# Editing an antibody Fv against an archaeal HTH arsR-type protein

The starting design was an antibody Fv set against an archaeal HTH arsR-type domain-containing protein. All structures and binding outcomes here were predicted from models of the complex, not measured.

Target: MEELNLLERHLKILKLLEREGSMGIMRISQITEIPPHRVRYSLRVLETEGMITATPEGAKIIGNLNEFYKNLKEKIEETSVRLEEIKKLLDSSK

Starting design: VH: EVQLVQSGAEVKKPGASVKVSCKASGYTSTEYFIYWVRQAPGQGLEWIGEIPFGNGNTNFNEKFKSRATLTVDTSTSTAYLELSSLRSEDTAVYYCAREDEEYYWGQGTLVTVSS VL: DIQMTQSPSSLSASVGDRVTITCKASQNIWDDLAWFQQKPGKAPKGLIYSASSLQSGVPSRFSGSGSGTDFTLTISSLQPEDFATYYCQQEFGAKRTFGQGTKVEIK

Structure prediction before any mutation:
């Protein structure tokens, strides 16, 4: 669950930057209602993954969003399949 | 309360490696970076690199990238810096630090490199 | 890399003086600046984060101001325990960088 929450936060930030353009931490925090230190954490993770960079205008998308979203969808589908398998074990008549 | 406790002082010969540990205690989120800083005698603070606590890529000062390795053991809440191919100019106090809105620093680990 | 330049490199002051230290970034870093205090033989200690936010346990005589590229640490009335070296650090980029330090000495 913590992994999904972090993934959702990264996605919210990327979607915001995609829509609105480069932005600083405090403005992202204000719009998303995510605490500033959590925004900073997510931006640093995204920067290490090559998705964004720090610029004078704020955090800016530099990575391939389509590839990122494709990989994310695949991970979500894999997790969904696994969750469904766990639910079947829970419902087992054994 | 958050505390960072580092391993003890080390004396190494040139060409050796050193591994410094940094054990975090306290009940905080896992969403923080552990970063490493060194301070040569009489000098300022020099950032070595950082690692997210948990999963993620490391970032390094290019000066150290070929010789430094950062790892984390989440089961023990311990971060590690390994620095290889030591030289006399690597003699310094090595600090770990974490940012969780506020800044917390370990007590420092003196590494002395001498023949 | 984002370069951080502190001034002055050192200063001499008396107890009770108002002290100001500046830190200049090579690019806009918004509010993403921290200040640290270091006494000889000790680990650095956090003072200010996010340019102006006082860390818990830090006396109110310390304050931080500025945004963008120009930042100031102010000690409103210097105390004997405040003689130390002060560093700024940018929090903006993934690669952290420190200023070179400002040594505050007894006049």
């Amino acid at each position: 669950m913590e992994e999904l929450n972090l993934l959702e936060r990264h996605l919210k930030i990327l979607k915001l930057l995609e829509r609105e353009g480069s932005m600083g931490i405090m403005r992202i925090s204000q719009i998303t209602e995510i605490p500033p230190h959590r925004v900073r954490y997510s931006l640093r993770v995204l920067e290490t993954e090559g998705m964004i960079t720090a610029t004078p205008e704020g955090a800016k998308i530099i990575g391939n969003l389509n590839e990122f979203y494709k990989n994310l969808k695949e991970k979500i589908e894999e997790t969904s399949v696994r969750l469904e398998e766990i639910k079947k074990l829970l419902d087992s008549s054994k | 309360e958050v505390q960072l406790v580092q391993s003890g002082a080390e004396v190494k010969k040139p060409g050796a490696s050193v591994k410094v540990s940094c054990k975090a205690s306290g009940y905080t989120s896992t969403e923080y970076f552990i970063y490493w800083v060194r301070q040569a005698p009489g000098q300022g603070l020099e950032w070595i690199g950082e690692i997210p606590f948990g999963n993620g890529n490391t970032n390094f000062n290019e000066k150290f990238k070929s010789r430094a390795t950062l790892t984390v053991d989440t089961s023990t809440s311990t971060a590690y810096l390994e620095l290889s191919s030591l030289r006399s100019e690597d003699t310094a106090v090595y600090y770990c630090a974490r940012e969780d809105e506020e800044y917390y620093w370990g007590q420092g680990t003196l590494v002395t490199v001498s023949s | 890399d984002i370069q951080m330049t502190q001034s002055p490199s050192s200063l001499s002051a008396s107890v009770g003086d108002r002290v100001t230290i500046t830190c200049k970034a090579s690019q806009n870093i918004w509010d993403d600046l921290a200040w640290f205090q270091q006494k000889p033989g000790k680990a650095p200690k956090g003072l200010i984060y996010s340019a102006s936010s006082l860390q818990s346990g830090v006396p109110s005589r310390f304050s931080g101001s500025g945004s963008g590229t120009d930042f100031t640490l102010t000690i409103s009335s210097l105390q004997p325990e405040d003689f130390a070296t002060y560093y700024c650090q940018q929090e903006f980029g993934a690669k952290r960088t420190f200023g070179q330090g400002t040594k505050v000495e007894i006049k």

Binder residues are marked HC (heavy chain) or LC (light chain), and unmarked residues belong to the target. Numbering runs sequentially along each chain.

The HC lay against a helical, arginine-rich surface, where HC Phe33 packed against Tyr41, Arg44 and Val45. Salt bridges joined HC Glu31 to Arg9 and Arg38, HC Glu50 to Arg44, and both HC Glu99 and LC Glu91 to Arg40. LC Trp30 and LC Phe92 lay against the strand and loop running from Ala54 to Gly58.

This design was the first baseline, meaning the best design so far, on which each round's edits were made and judged.

## Round 1: HC F33L and D100T, LC D32T and F92M

Flexible aliphatic side chains replaced the ring of HC Phe33 and that of LC Phe92, which had covered Ala54, Thr55 and Gly58. Threonines replaced HC Asp100, near His37, and LC Asp32, near Ile25 and Arg40.

The set was predicted to destabilize the complex and was dropped. No reliable pose emerged, so lost aromatic packing was only a possible cause.

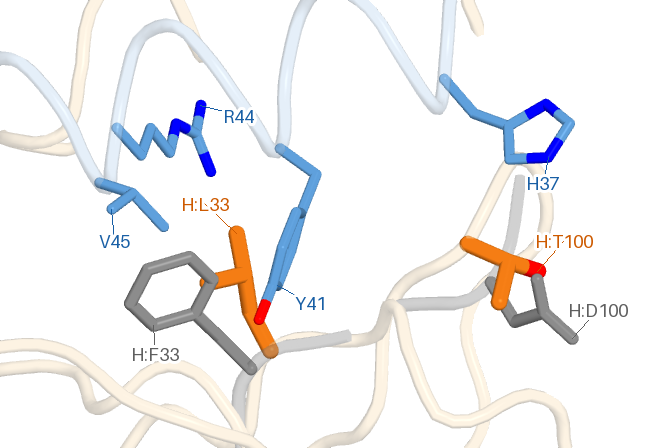
HC F33L and D100T are shown by target His37, Tyr41, Arg44 and Val45, with old side chains gray, new ones orange and target residues blue. Only one of the repeated predictions is pictured each time, with dashes for its possible hydrogen bonds; the text counts only contacts that most of the models share.

## Round 2: HC E99Y and E101T, LC S50A and G93L

HC Glu99 had paired with Arg40, and HC Glu101 had rested on His37. LC Ser50 had grazed Arg40, while LC Gly93 had brushed Arg44, Glu47 and Ala54.

Modelling predicted a less stable complex, and the baseline stayed. The binder could not be placed confidently, though removing acids from a basic surface may have contributed.

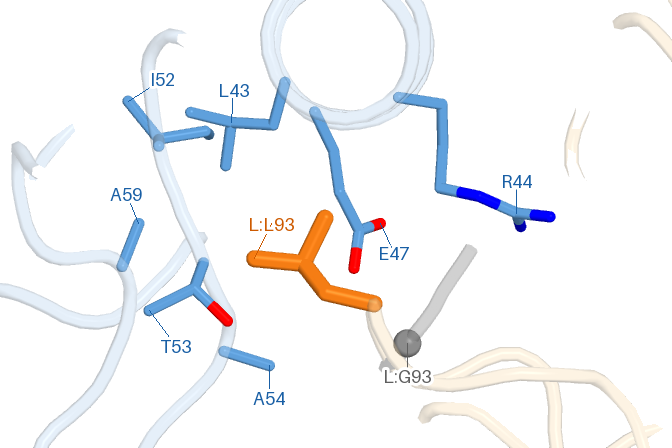
LC G93L is shown among target residues including Arg44, Glu47 and Ala54.

## Round 3: HC F33W, LC N28Y, D31E and G93T

Every edit added bulk. HC Phe33 had sat on the helix, LC Asn28 had hydrogen-bonded to the Pro56 backbone, and LC Asp31 and LC Gly93 had skimmed Met26 and the Arg44 region, respectively.

These edits were predicted to destabilize the complex and were discarded. Crowding was plausible, but there was no trustworthy pose to show it.

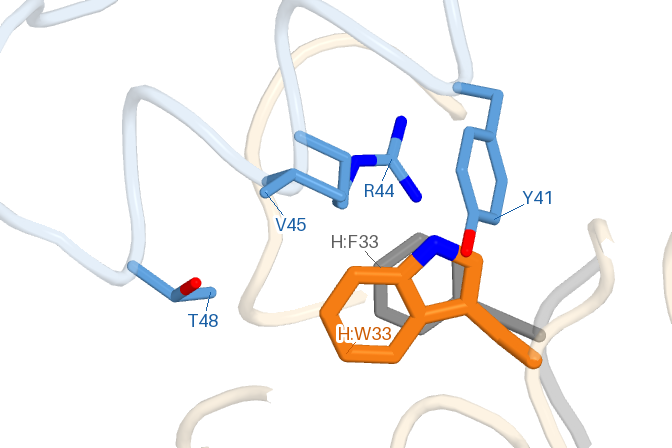
HC F33W is shown with target Tyr41, Arg44, Val45 and Thr48.

## Round 4: LC S50E

LC Ser50, only just within reach of Arg40, became a longer, negatively charged glutamate.

Predicted stability was essentially unchanged, so serine stayed. The glutamate did form a salt bridge with Arg40, but that arginine already had acidic partners, and another may only have repaid the cost of shedding water.

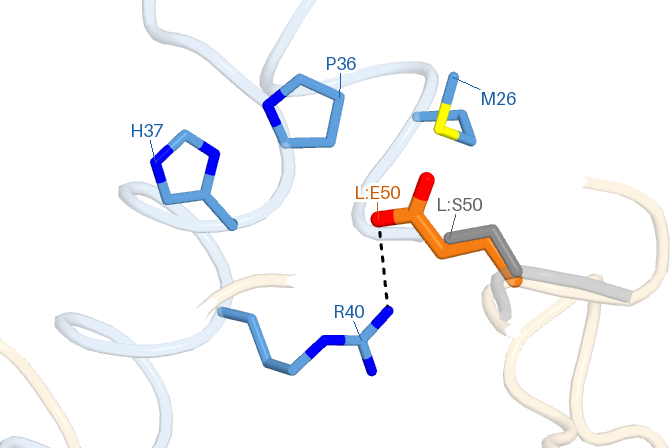
LC S50E is shown with target Met26, Pro36, His37 and Arg40.

## Round 5: HC N57D, LC Q27E, D31E and R96Y

HC Asn57 had lightly touched Thr48 and Glu49, LC Gln27 had leaned on Pro56, and LC Asp31 had grazed Met26. LC Arg96 had held its positive charge near Arg44.

The combination was predicted to destabilize the complex and was not kept. Removing a like-charge pairing can help in principle, but without a dependable pose its effect and the cause of the loss remained unknown.

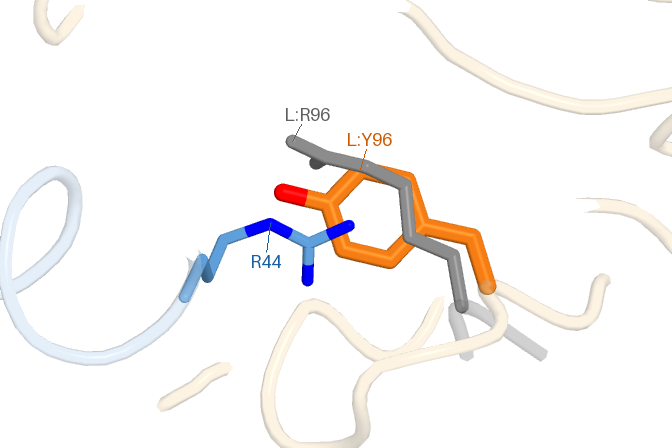
LC R96Y is shown beside target Arg44.

## Round 6: LC D32E

LC Asp32, in marginal contact with Ile25 and Arg40, was lengthened by one carbon.

The edit was predicted neither to stabilize nor to destabilize the complex appreciably, and it was left out. LC Glu32 packed against Ile25 and formed a salt bridge with Arg40, again suggesting that this arginine gained little from another acid.

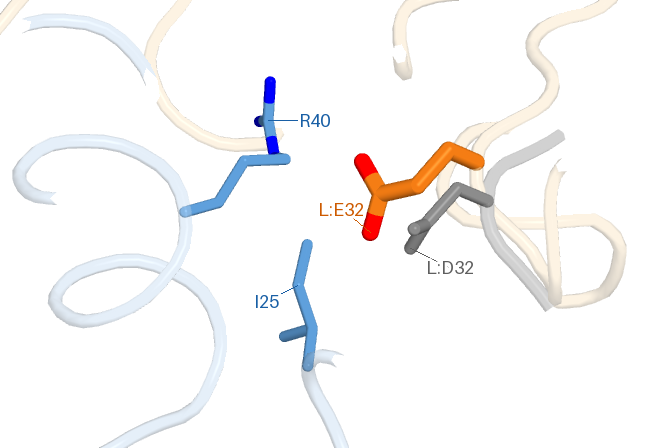
LC D32E is shown with target Ile25 and Arg40.

## Round 7: HC E31P and F33G, LC D32E and E91W

HC Glu31 had bridged Arg9 and Arg38, HC Phe33 had packed against the helix, and LC Glu91 had paired with Arg40. The edit at the lightly engaged LC Asp32 returned.

A destabilized complex was predicted, leaving the baseline in place. The pose was uncertain, but since LC D32E alone had been neutral, the lost charges and ring were likelier causes.

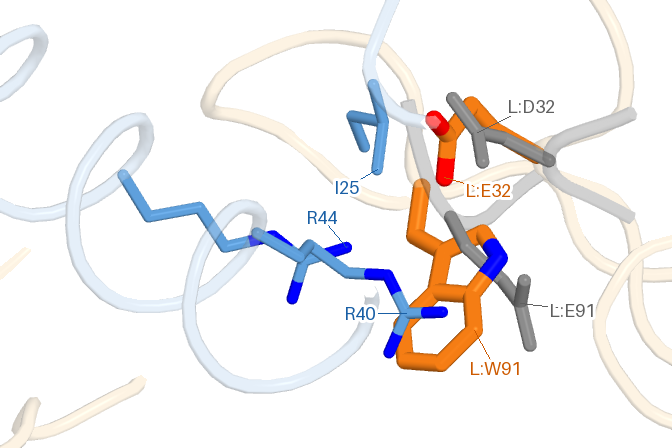
LC E91W and D32E are laid onto the earlier design's pose, near target Ile25, Arg40 and Arg44.

## Round 8: HC F33D, P52I and F53M, LC Q27G

HC Phe33 and HC Pro52 had pressed against Tyr41, which HC Phe53 also brushed. LC Gln27 had rested on Pro56.

The group was predicted to destabilize the complex and was set aside. No convincing pose resulted, perhaps because the nonpolar surroundings of Tyr41 had been disrupted.

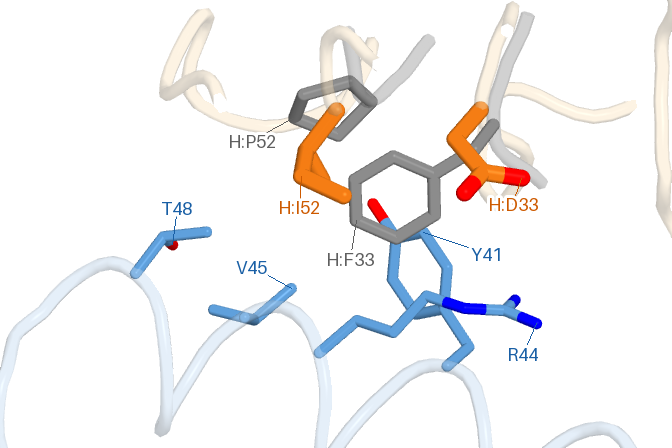
HC F33D and P52I are shown with target Tyr41, Arg44, Val45 and Thr48.

## Round 9: HC S29K and Y32R, LC D32E and R96I

Basic residues replaced HC Ser29 and HC Tyr32, which had skimmed Arg38 and Tyr41, respectively. LC Asp32 had grazed Ile25 and Arg40, and LC Arg96 had stood close to Arg44.

Predicted stability fell, and the edits were dropped. Added positive charge may have repelled the target's arginines, although the placement was too uncertain to tell.

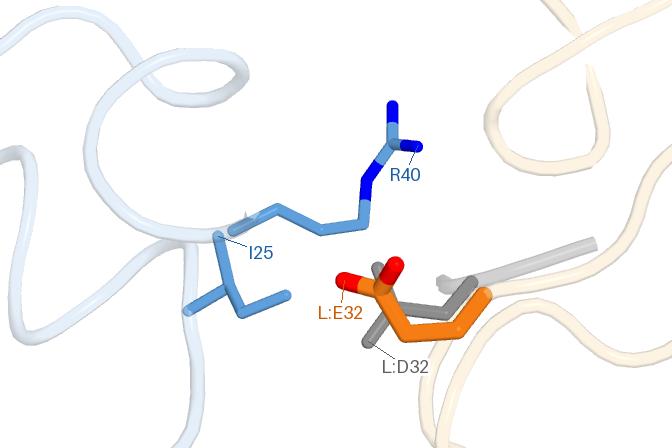
LC D32E is shown next to target Ile25 and Arg40.

## Round 10: LC F92W

LC Phe92, lying on Ala54, Thr55 and Gly58, became tryptophan.

This edit was predicted to stabilize the complex greatly, and it entered the baseline. LC Trp92 kept the old contacts, reached Ile25 and Ala59, and hydrogen-bonded to the Thr55 backbone. The larger ring probably filled the site better while offering an NH donor that phenylalanine lacks. Elsewhere, HC Ser29 gained a hydrogen bond to Arg38.

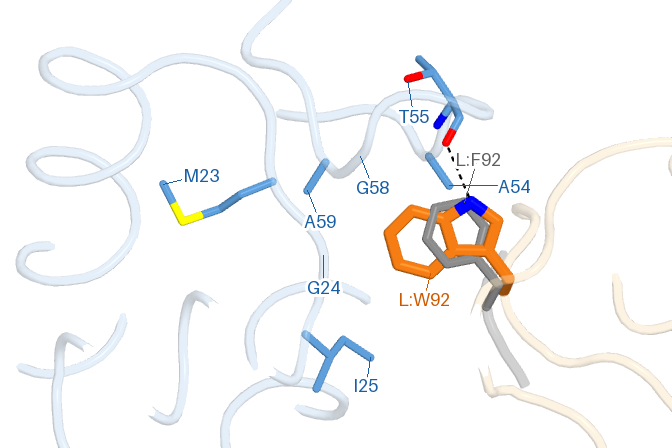
LC F92W is shown with target Ile25, Ala54, Thr55, Gly58 and Ala59.

## Round 11: HC N55D, LC N28D, D31Y and W92Q

LC Trp92 had spanned Ile25 and the Ala54 to Ala59 stretch, and LC Asn28 had held Pro56. LC Asp31 had brushed Met26, while HC Asn55 had no lasting contact.

The prediction was a strongly destabilized complex with no credible pose, so the baseline held. Losing the tryptophan's broad surface was the likeliest cause, though that edit was not isolated.

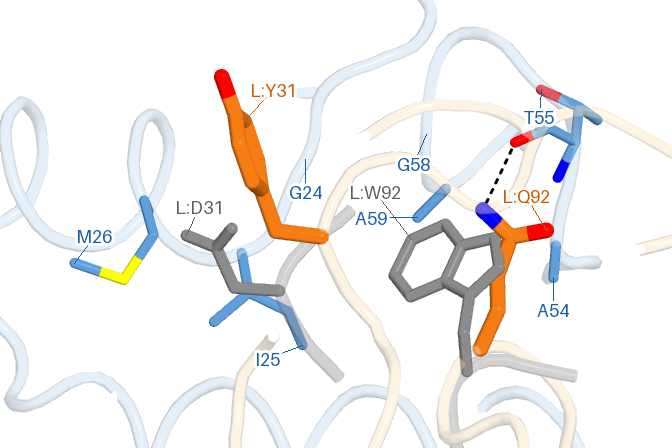
LC W92Q and D31Y are shown with target Ile25, Met26, Ala54, Thr55 and Gly58.

## Round 12: HC N57Y and E101T, LC D31V and A94Q

In the baseline, HC Asn57 lay against Thr48, HC Glu101 against His37 and LC Ala94 against Glu47. LC Asp31 grazed Met26.

Together the edits were predicted to destabilize the complex and were rejected. HC Tyr57 reached Glu49, HC Thr101 hydrogen-bonded to His37, and the LC Gln94 backbone bonded to Arg44 and Glu47. However, LC Asp32 lost a salt bridge it made with Arg40 in this baseline, and LC Arg96 approached that arginine. Poorer electrostatics may have outweighed the added contacts.

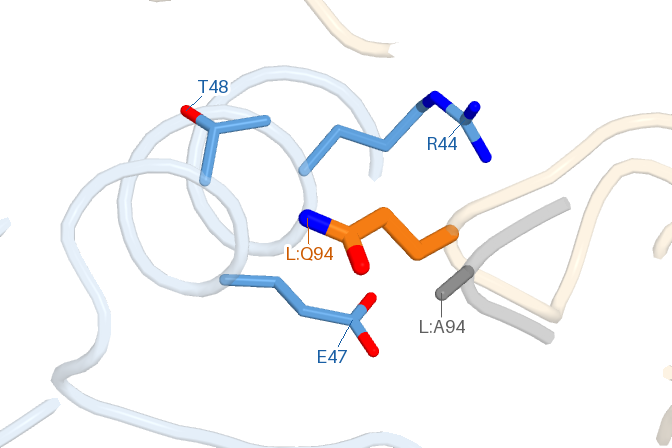
LC A94Q is shown with target Arg44, Glu47 and Thr48.

## Round 13: HC S29T

HC Ser29, hydrogen-bonded to Arg38, gained a methyl group.

The edit was predicted to destabilize the complex severely, and serine was retained. No reliable pose was found. A branched side chain may have disturbed the loop, but the contacts did not explain so large an effect.

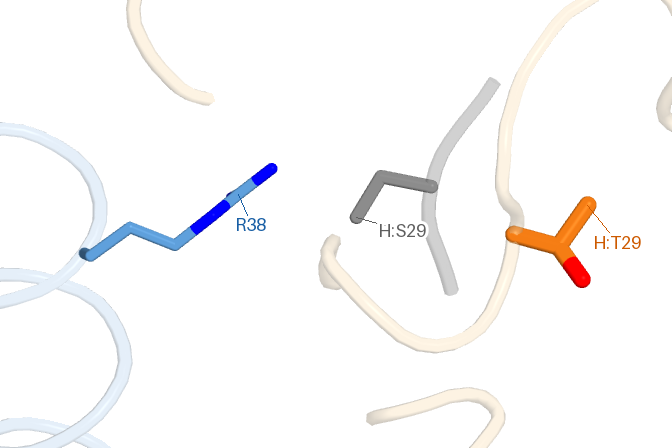
HC S29T is laid onto the earlier design's pose beside target Arg38.

## Round 14: HC F33W, LC W30H, E91D and W92Y

Rings were exchanged at HC Phe33 on the helix, LC Trp30 on Gly24, Glu57 and Gly58, and LC Trp92 on the strand. LC Glu91, partner of Arg40, was shortened.

A large destabilization was predicted, and nothing was kept. HC Trp33 retained the helix contacts and LC Asp91 the salt bridge. LC His30 merely skimmed the loop, while LC Tyr92 gained backbone hydrogen bonds but stopped packing against Ile25 and Ala59. Thinner LC packing was a plausible cause.

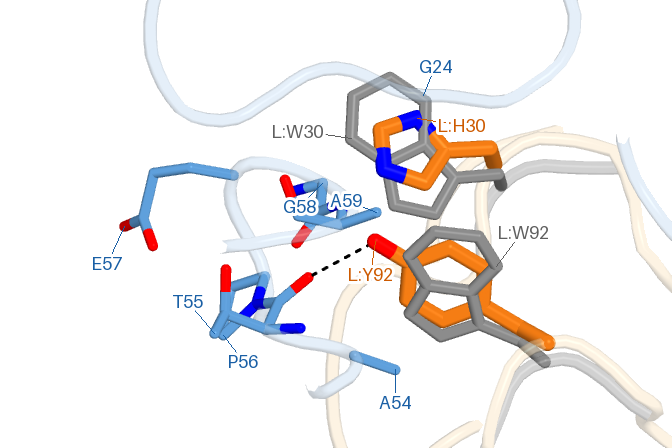
LC W92Y and W30H are shown with target Gly24 and Ala54 through Ala59.

## Round 15: HC N57R and D100Q, LC N28K and E91D

In the baseline, HC Asn57 touched Thr48, HC Asp100 formed a salt bridge with Arg38, LC Asn28 bonded to the Pro56 backbone, and LC Glu91 paired with Arg40.

Predicted stability stayed about level, so the baseline remained. Those salt bridges and the Pro56 hydrogen bond disappeared, as did the bond from HC Ser29 to Arg38. New contacts may have compensated: HC Arg57 met Glu49, and LC Ala94 and LC Arg96 engaged Arg44.

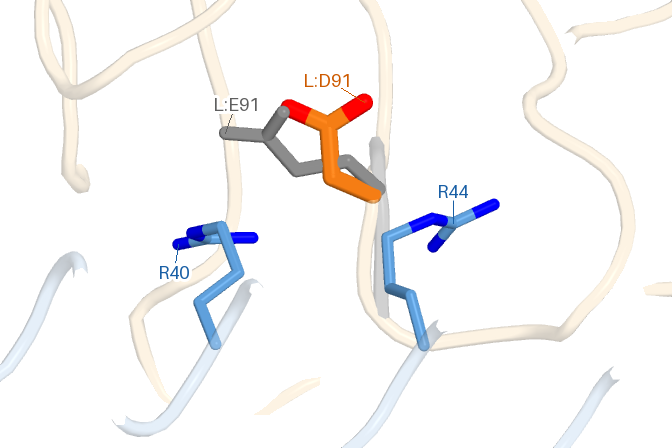
LC E91D is shown with target Arg40 and Arg44.

## Round 16: HC G54L, LC E91D, G93Y and A94I

HC Gly54 had no steady contact. LC Glu91 had paired with Arg40, the LC Gly93 backbone had bonded to Arg44, and LC Ala94 had touched Glu47.

The set was predicted to stabilize the complex, and all four edits were carried forward. LC Tyr93 packed against Ala54 and Thr55, and LC Ile94 against Arg44 and Glu47, with a backbone hydrogen bond to Arg44. LC Asp91 kept the salt bridge, HC Leu54 brushed Leu6, and HC Asn59 gained a hydrogen bond to Thr48. Broader packing probably helped, even with LC Arg96 nearing Arg40, but no single edit could be credited.

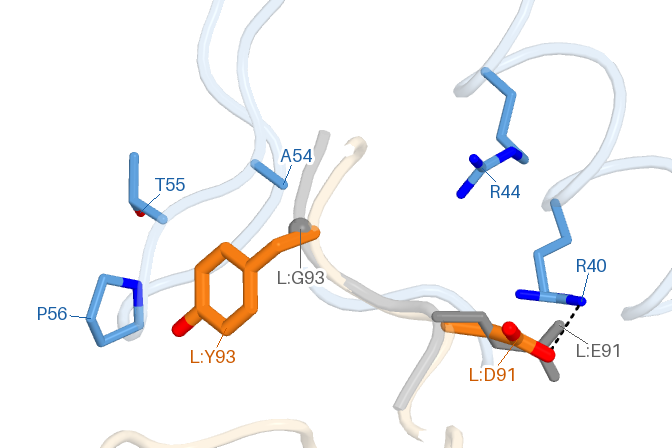
LC E91D and G93Y are shown with target Arg40, Arg44, Ala54, Thr55 and Pro56.

## Round 17: HC T30I, N55L and E99D, LC W30F

HC Thr30 had grazed Glu2 and Tyr41, HC Asn55 had no stable partner, and HC Glu99 had paired with Arg40. LC Trp30 had covered Gly24, Glu57 and Gly58.

Modelling predicted a stabilized complex, and these edits joined the baseline. LC Phe30 added Pro56 to the old contacts, while the edited HC positions touched what they had before. LC Trp92 reached Leu43, and packing against Arg40 passed from LC Asp91 to LC Asp32. The LC may have settled more snugly, though the edits' contributions could not be separated.

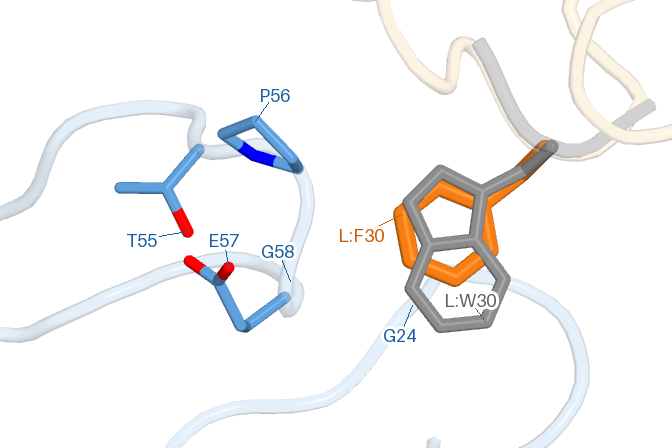
LC W30F is shown with target Gly24 and Thr55 through Gly58.

## The resulting design

The best design came from round 17 and was predicted to form a far more stable complex than the start. It carried HC T30I, G54L, N55L and E99D, with LC W30F, E91D, F92W, G93Y and A94I.

Final design: VH: EVQLVQSGAEVKKPGASVKVSCKASGYTSIEYFIYWVRQAPGQGLEWIGEIPFLLGNTNFNEKFKSRATLTVDTSTSTAYLELSSLRSEDTAVYYCARDDEEYYWGQGTLVTVSS VL: DIQMTQSPSSLSASVGDRVTITCKASQNIFDDLAWFQQKPGKAPKGLIYSASSLQSGVPSRFSGSGSGTDFTLTISSLQPEDFATYYCQQDWYIKRTFGQGTKVEIK

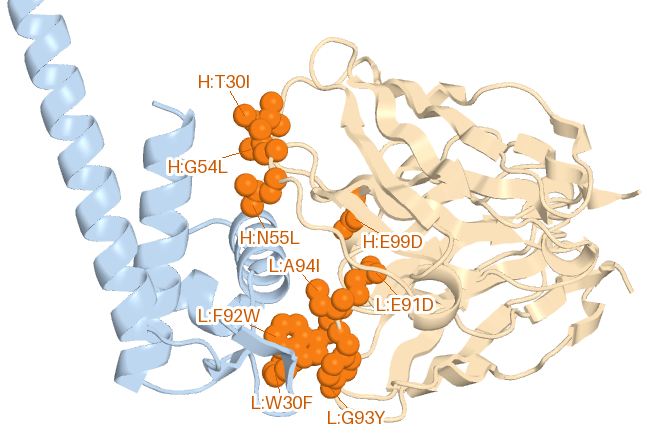
The whole final complex is shown with the target pale blue, the binder pale orange and side chains that differ from the start as orange spheres.

## What this target wants from a binder

The predictions favored broad aromatic packing against the target's strand and loop from Ala54 to Ala59. The clearest evidence was for LC Trp92, which combined a large ring with a hydrogen bond to the target backbone. LC Phe30 and LC Tyr93 extended that coverage, and LC Ile94 added nonpolar contact with the helix, although these were supported only in groups.

On the helical face, the favored designs kept HC Phe33 against Tyr41, Arg44 and Val45, and a small serine at HC position 29. Acids met the arginines: HC Glu31 at Arg9 and Arg38, HC Asp100 at Arg38, HC Glu50 at Arg44, and HC Asp99, LC Asp32 and LC Asp91 at Arg40.

Further salt bridges to Arg40 brought no predicted gain. The predictions argued against threonine at HC position 29, and against combinations that replaced HC Phe33, shrank LC Trp92, or put an aromatic ring in place of the acid at HC position 99 or LC position 91.